# Tuning a minibinder against the MutS2 Smr domain

The target is the Smr domain of endonuclease MutS2 from Staphylococcus haemolyticus.

Target sequence: LHLRGYRYEEAVSELDQYIDQAVLSNYEQVYIIHGKGTGALQKAVQNHLNKHKSVKSYRGGMPSEGGFGVTVAELK

Starting binder: QSEYSGPLQRPAKHEPSFPGPDSPIVFDPVTGREYPVILILIRGEDAFAVFFDDDERRKRRVRITRSQYRRLLQ

Predicted complex (target, then binder):
């Protein structure tokens, strides 16, 4: 049993649903505001984006975009 | 007593989710309330802030301007 994996699974599941809806609605970009914290959620978000077939690319936020607290995903 | 052996290094709550604790706040003129932003969606010149409406128990979005979106992210 891994409590850490359970927390990541909930965050990733919510993110996956948002991305799927965004793709269906023809959104071009998603700004994912995960916060700075320990960096664990950021890693989970970016790892999921890296695997998602509908995500063209992703990057961390620029300083004007929230920096480490934000990930920007470009959708296909 | 300075003993904090009870709480382990657990998340602040049992329901980790978006938004995180540092999420910016958006005002929804329909409800007159402020909500932490879950994410921002971009489509052409349109931008939307997505939030959870705990009264209706569903995600809703509010249109925001490009200047508002820039300020929300700072």

All structures and binding changes here are computed predictions rather than measurements.

## Step 1: S17→V

The binder's loop residue S17 only grazes target E14. Would valine be a gain or a loss for binding?

Prediction: A gain, and the mutation is kept. V17 rests against target R7, Y8, A11 and L41, probably covering nonpolar surface that serine cannot.

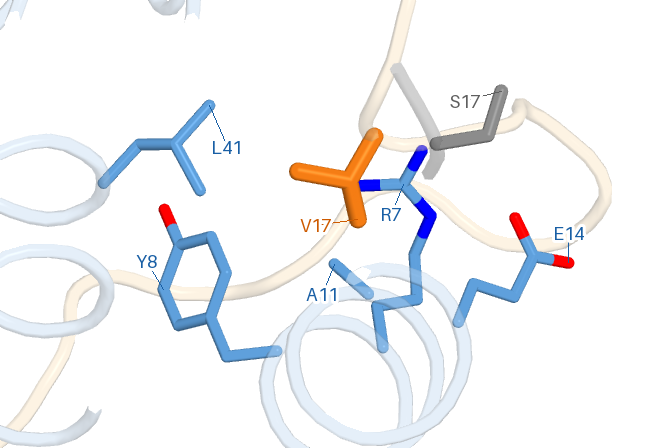
S17→V near target R7, Y8, A11, E14 and L41, with the old side chain gray, the new one orange and target residues blue. In every panel, a dashed line is a polar contact in that particular model; the description keeps to bonds found in a majority of the models.

## Step 2: Y4→T

Y4, in a binder loop, brushes target N50. If you can afford only variants that improve binding, does Y4→T qualify?

Prediction: It doesn't; binding is flat, so Y4 stays. The binder shifts and T4 finds no lasting partner, suggesting that this position contributes little.

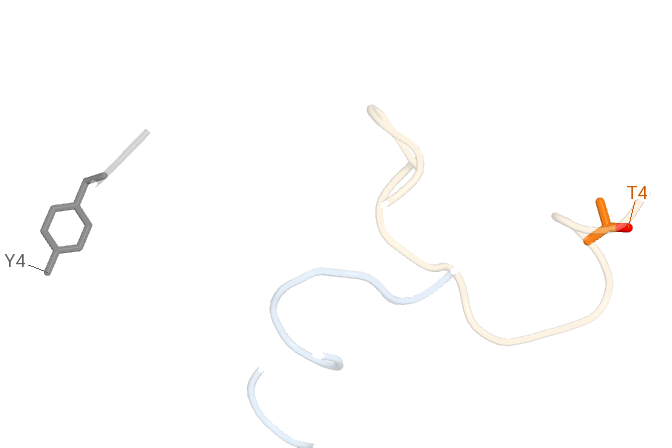
Y4→T, with the old binder overlaid on the new pose.

## Step 3: I40→T

I40, in the binder's third strand, forms a backbone hydrogen bond with target Y31 and lies against Y31 and I33. How does I40→T compare with the best design so far?

Prediction: It binds far worse. No reliable binding pose emerges. Threonine keeps the branched shape but is smaller and polar, so it likely covers this hydrophobic patch poorly.

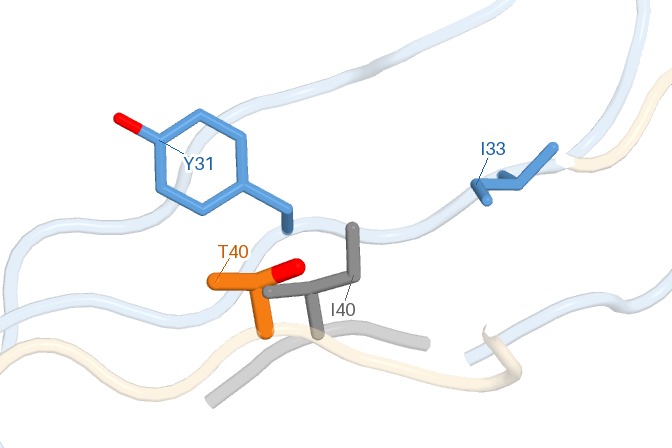
I40→T beside target Y31 and I33.

## Step 4: R43→H

R43 ends the same strand, hydrogen-bonding to the backbone of target S25 and touching N26 and Y27. What happens to affinity with histidine here?

Prediction: Affinity holds steady, and R43 stays. H43 still touches target N26 and Y27 but loses the hydrogen bond, which appears dispensable.

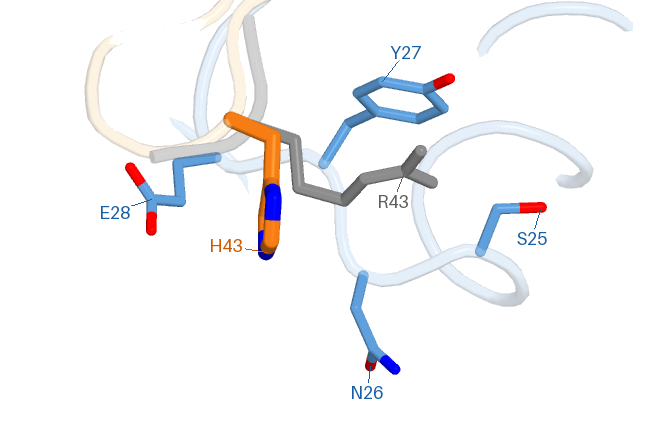
R43→H beside target S25, N26, Y27 and E28.

## Step 5: I38→V

The binder's strand residue I38 makes only glancing contact with target Y18 and I33. Is valine likely to strengthen binding?

Prediction: No, it is probably neutral, so I38 remains. V38 settles against target Y18, and isoleucine's extra carbon seems to matter little.

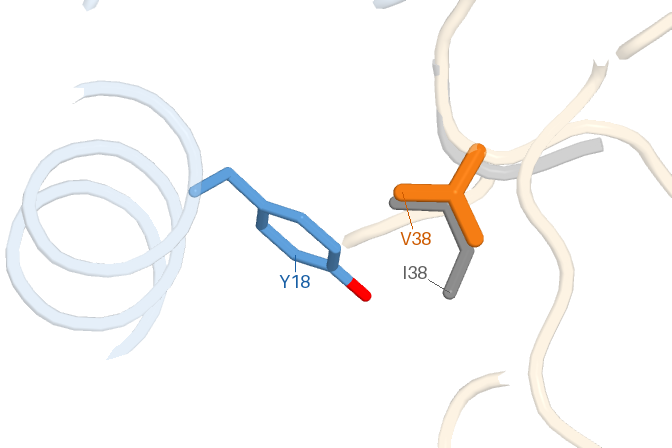
I38→V beside target Y18.

## Step 6: I40→W

Binder I40 pairs with the backbone of target Y31 and covers Y31 and I33. Does tryptophan leave binding intact?

Prediction: No, it severely impairs binding. The binder cannot be placed with confidence. The large ring may obstruct strand pairing; together with threonine's result, this suggests that both size and hydrophobicity matter.

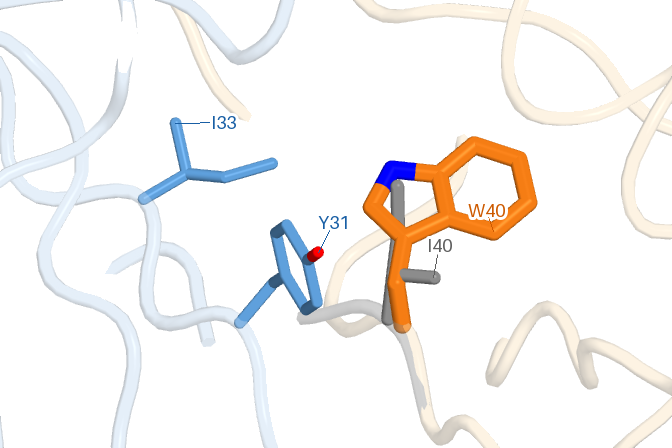
I40→W beside target Y31 and I33.

## Step 7: L39→I

L39, on the binder's third strand, sits against target Y18 and V30. Would its isomer isoleucine be a gain or a loss?

Prediction: A loss. I39 touches the same residues in a shifted pose, so the contacts offer no clear explanation. Branching nearer the backbone may fit less well.

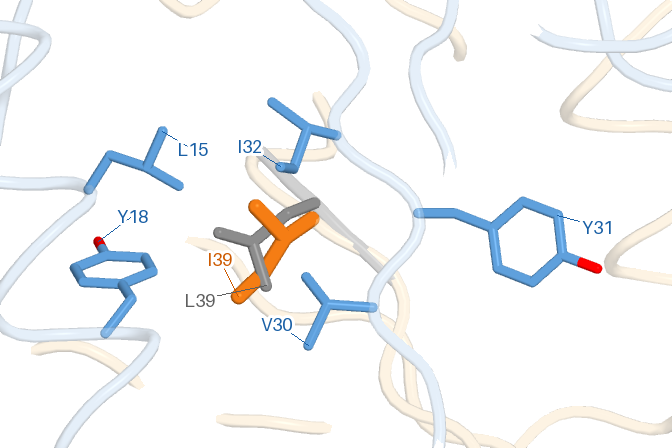
L39→I among target L15, Y18, V30, Y31 and I32.

## Step 8: R43→E

Glutamate reverses the charge of binder R43, which contacts target S25, N26 and Y27. Does it earn a place in a budget reserved for improvements?

Prediction: It doesn't; binding drops sharply. No dependable pose is found. Since histidine is tolerated, repulsion from nearby target E28 is a likelier cause than the loss of arginine.

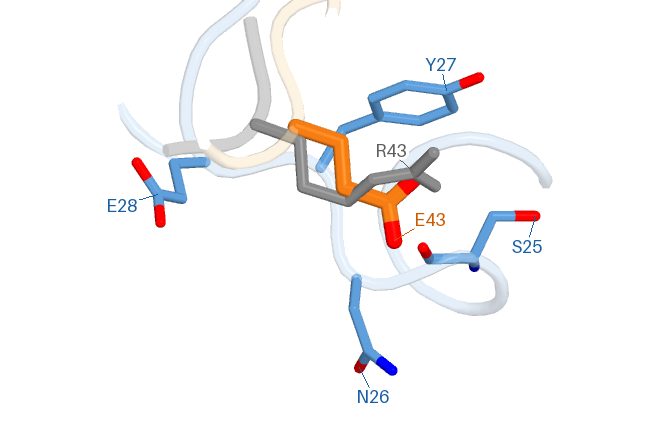
R43→E beside target S25, N26, Y27 and E28.

## Step 9: G44→R

The binder's loop residue G44 hydrogen-bonds through its backbone to target E28. How does G44→R compare with the best design so far?

Prediction: It binds worse. R44 keeps that bond but adds no salt bridge, and binder L73 loses contact with target I33. The loop may need glycine's conformational freedom.

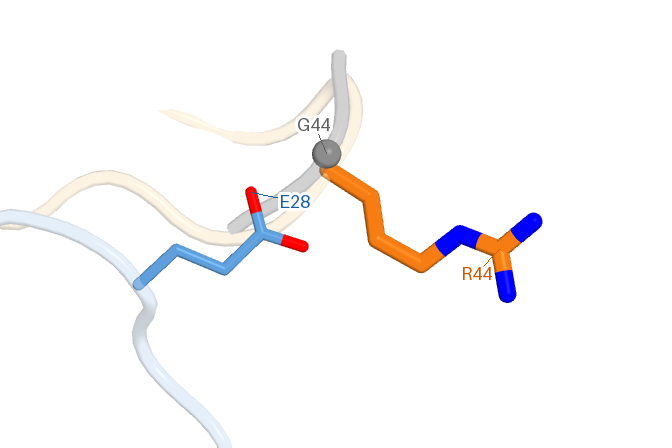
G44→R beside target E28.

## Step 10: A12→L

A12 lies in a binder loop without a consistent target contact. What happens to affinity when leucine replaces it?

Prediction: Affinity stays level, and A12 is retained. L12 finds no partner either. Binder Q74 gains a hydrogen bond to target S64, while binder V50 leaves target Y18 and binder K59 loses its salt bridge to target E14. These changes may offset each other.

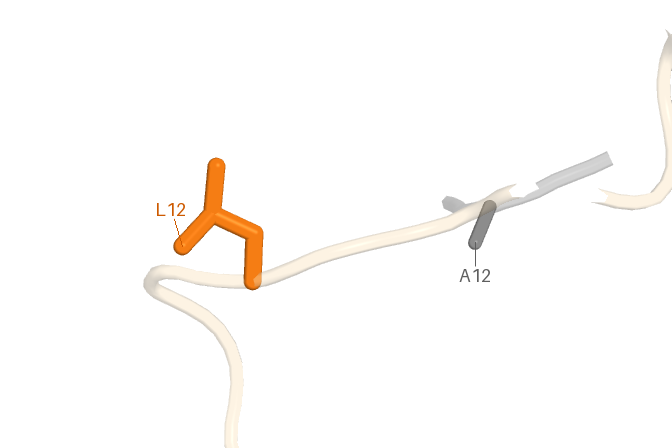
A12→L, with the old binder overlaid on the new pose.

## Step 11: I42→S

The binder's strand residue I42 forms backbone hydrogen bonds with target E28 and Q29 and leans on Q29 and Y31. Is serine likely to strengthen binding?

Prediction: Yes, likely, and S42 is carried forward. It keeps the backbone pairing and adds a hydrogen bond to target Q29, whose amide plausibly suits a small polar neighbor. The pose also shifts, bringing binder V17 against target E10 and E14, which may contribute.

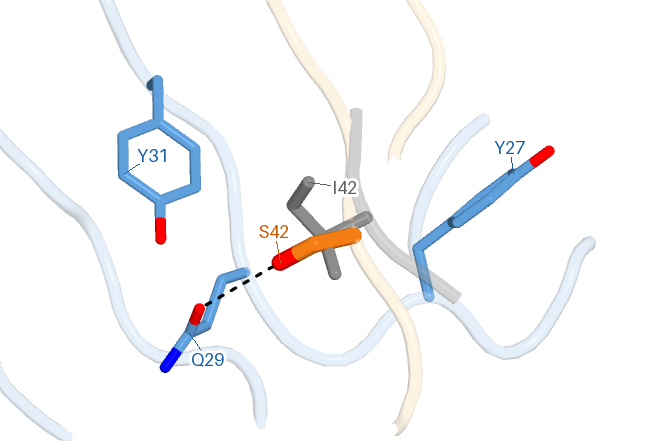
I42→S beside target Y27, Q29 and Y31.

## Step 12: S42→Q

Binder S42 now hydrogen-bonds to target Q29 alongside its backbone pairing. Does the longer glutamine leave binding intact?

Prediction: No, it greatly weakens binding. The backbone bonds survive, but Q42 touches and hydrogen-bonds to target Y31 instead, and binder Y69 loses its bond to target E65. Polarity alone seems insufficient; the side chain probably needs to be short.

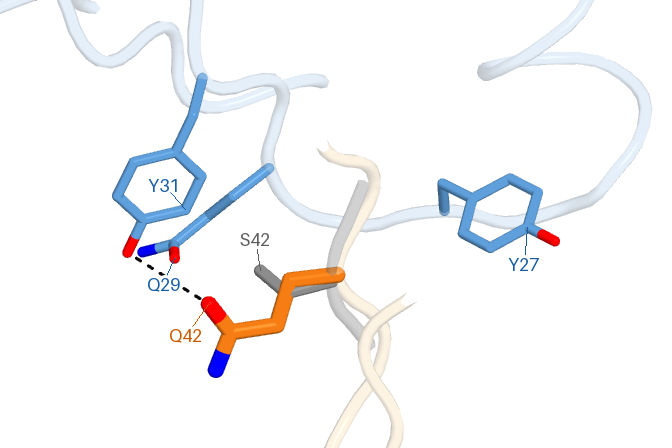
S42→Q beside target Y27, Q29 and Y31.

## Step 13: Q9→L

The binder's loop residue Q9 has no stable contact with the target. Would leucine be a gain or a loss?

Prediction: A large loss. L9 makes no lasting contact either, yet the pose shifts and binder V17 loses its packing with target E10 and A11 and its bond to E14. The effect may act through loop shape, though the contacts do not show how.

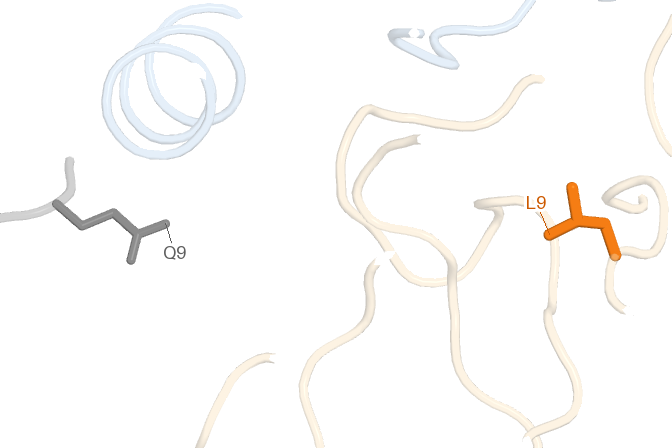
Q9→L, with the old binder overlaid on the new pose.

## Step 14: V17→S

Binder V17 now lies against target E10, A11 and E14, with a backbone hydrogen bond to E14. If only improvements are worth making, does restoring serine qualify?

Prediction: It doesn't; binding goes down. S17 touches target A11 and bonds to the backbone of R7, but both it and binder F18 lose hold of target E14. Nonpolar bulk again seems to help seat this loop.

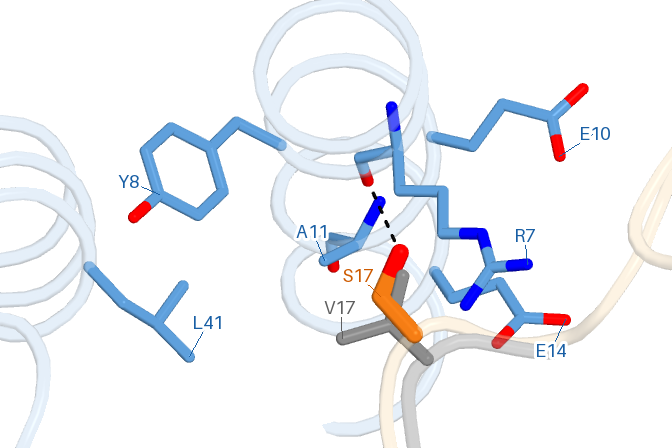
V17→S among target R7, Y8, E10, A11, E14 and L41.

## Step 15: Y69→L

Y69, on the binder's helix, touches and hydrogen-bonds to target Y31 and E65. How does Y69→L compare with the best design so far?

Prediction: It binds better and is kept. L69 retains only the packing against target Y31, while binder R66 now hydrogen-bonds to that tyrosine. The smaller leucine may preserve hydrophobic contact while making room for the arginine.

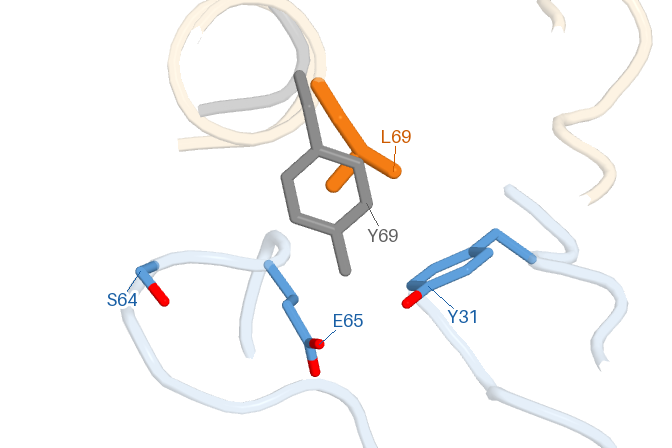
Y69→L near target Y31, S64 and E65.

## Step 16: L41→A

The binder's L41, in its third strand, rests on target Y27 and V30. What happens to affinity when it is trimmed to alanine?

Prediction: Affinity falls. A41 still touches target Y27 but no longer reaches V30, probably leaving a gap in the hydrophobic packing. Binder K59 also loses its hydrogen bond to target Y18.

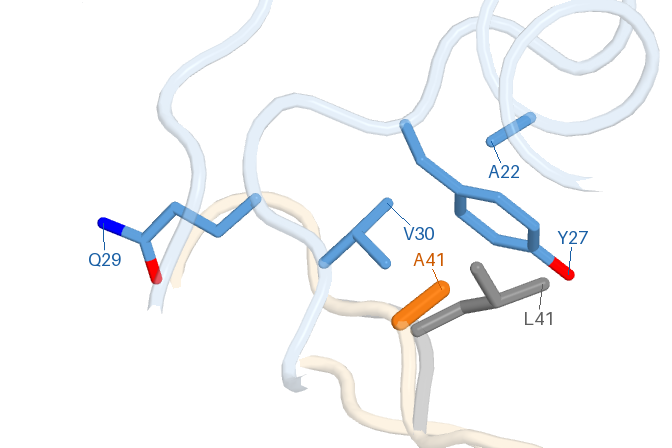
Binder L41→A near target A22, Y27, Q29 and V30.

## Step 17: L73→I

The binder's helix residue L73 contacts target I33, E65 and V70. Is isoleucine likely to strengthen binding?

Prediction: No, it probably weakens it. I73 gains contact with target Y31 and a backbone bond to G66 but loses V70. Binder R70 also leaves target S64, and binder E15 loses its bond to target R7. Leucine's shape may reach this patch better.

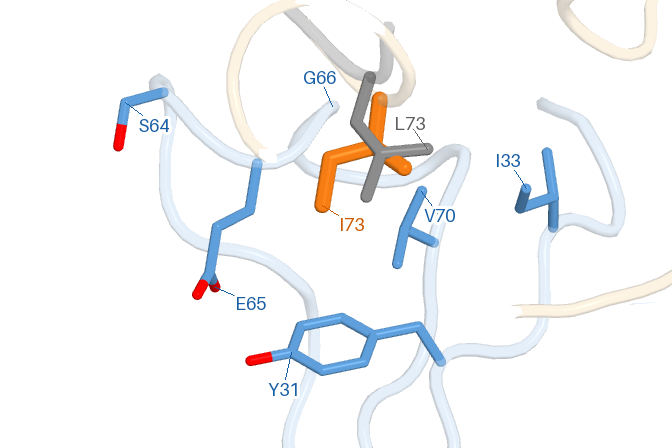
L73→I among target Y31, I33, S64, E65, G66 and V70.

## The resulting design

The best design overall carries S17→V + I42→S + Y69→L. It is predicted to bind far better than the starting binder, and its interface is modelled with confidence.

Final binder: QSEYSGPLQRPAKHEPVFPGPDSPIVFDPVTGREYPVILILSRGEDAFAVFFDDDERRKRRVRITRSQLRRLLQ

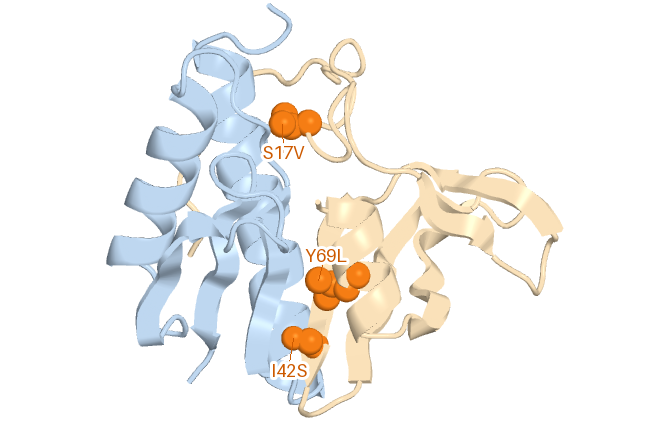
The final complex, with the target pale blue, the binder pale orange and side chains that differ from the start as orange spheres.

## What this target wants

The predictions favor a binder strand that pairs with the backbone of target E28, Q29 and Y31. Along it, they prefer closely fitted hydrophobic side chains: L39 against target Y18 and V30, I40 against Y31, and L41 against Y27 and V30. Small residues suit what follows, with serine at binder position 42 bonding to target Q29 and glycine at 44. Position 38 tolerates valine, and 43 tolerates histidine.

Around that strand, the predictions favor binder V17 against the target helix bearing A11 and E14, binder L69 on target Y31, and binder L73 reaching target I33 and V70.

They disfavor threonine or tryptophan at binder position 40, alanine at 41, glutamine at 42, glutamate at 43, arginine at 44, and isoleucine at 39 or 73. They also favor keeping Q9 over leucine, a reminder that a residue can matter without steadily touching the target.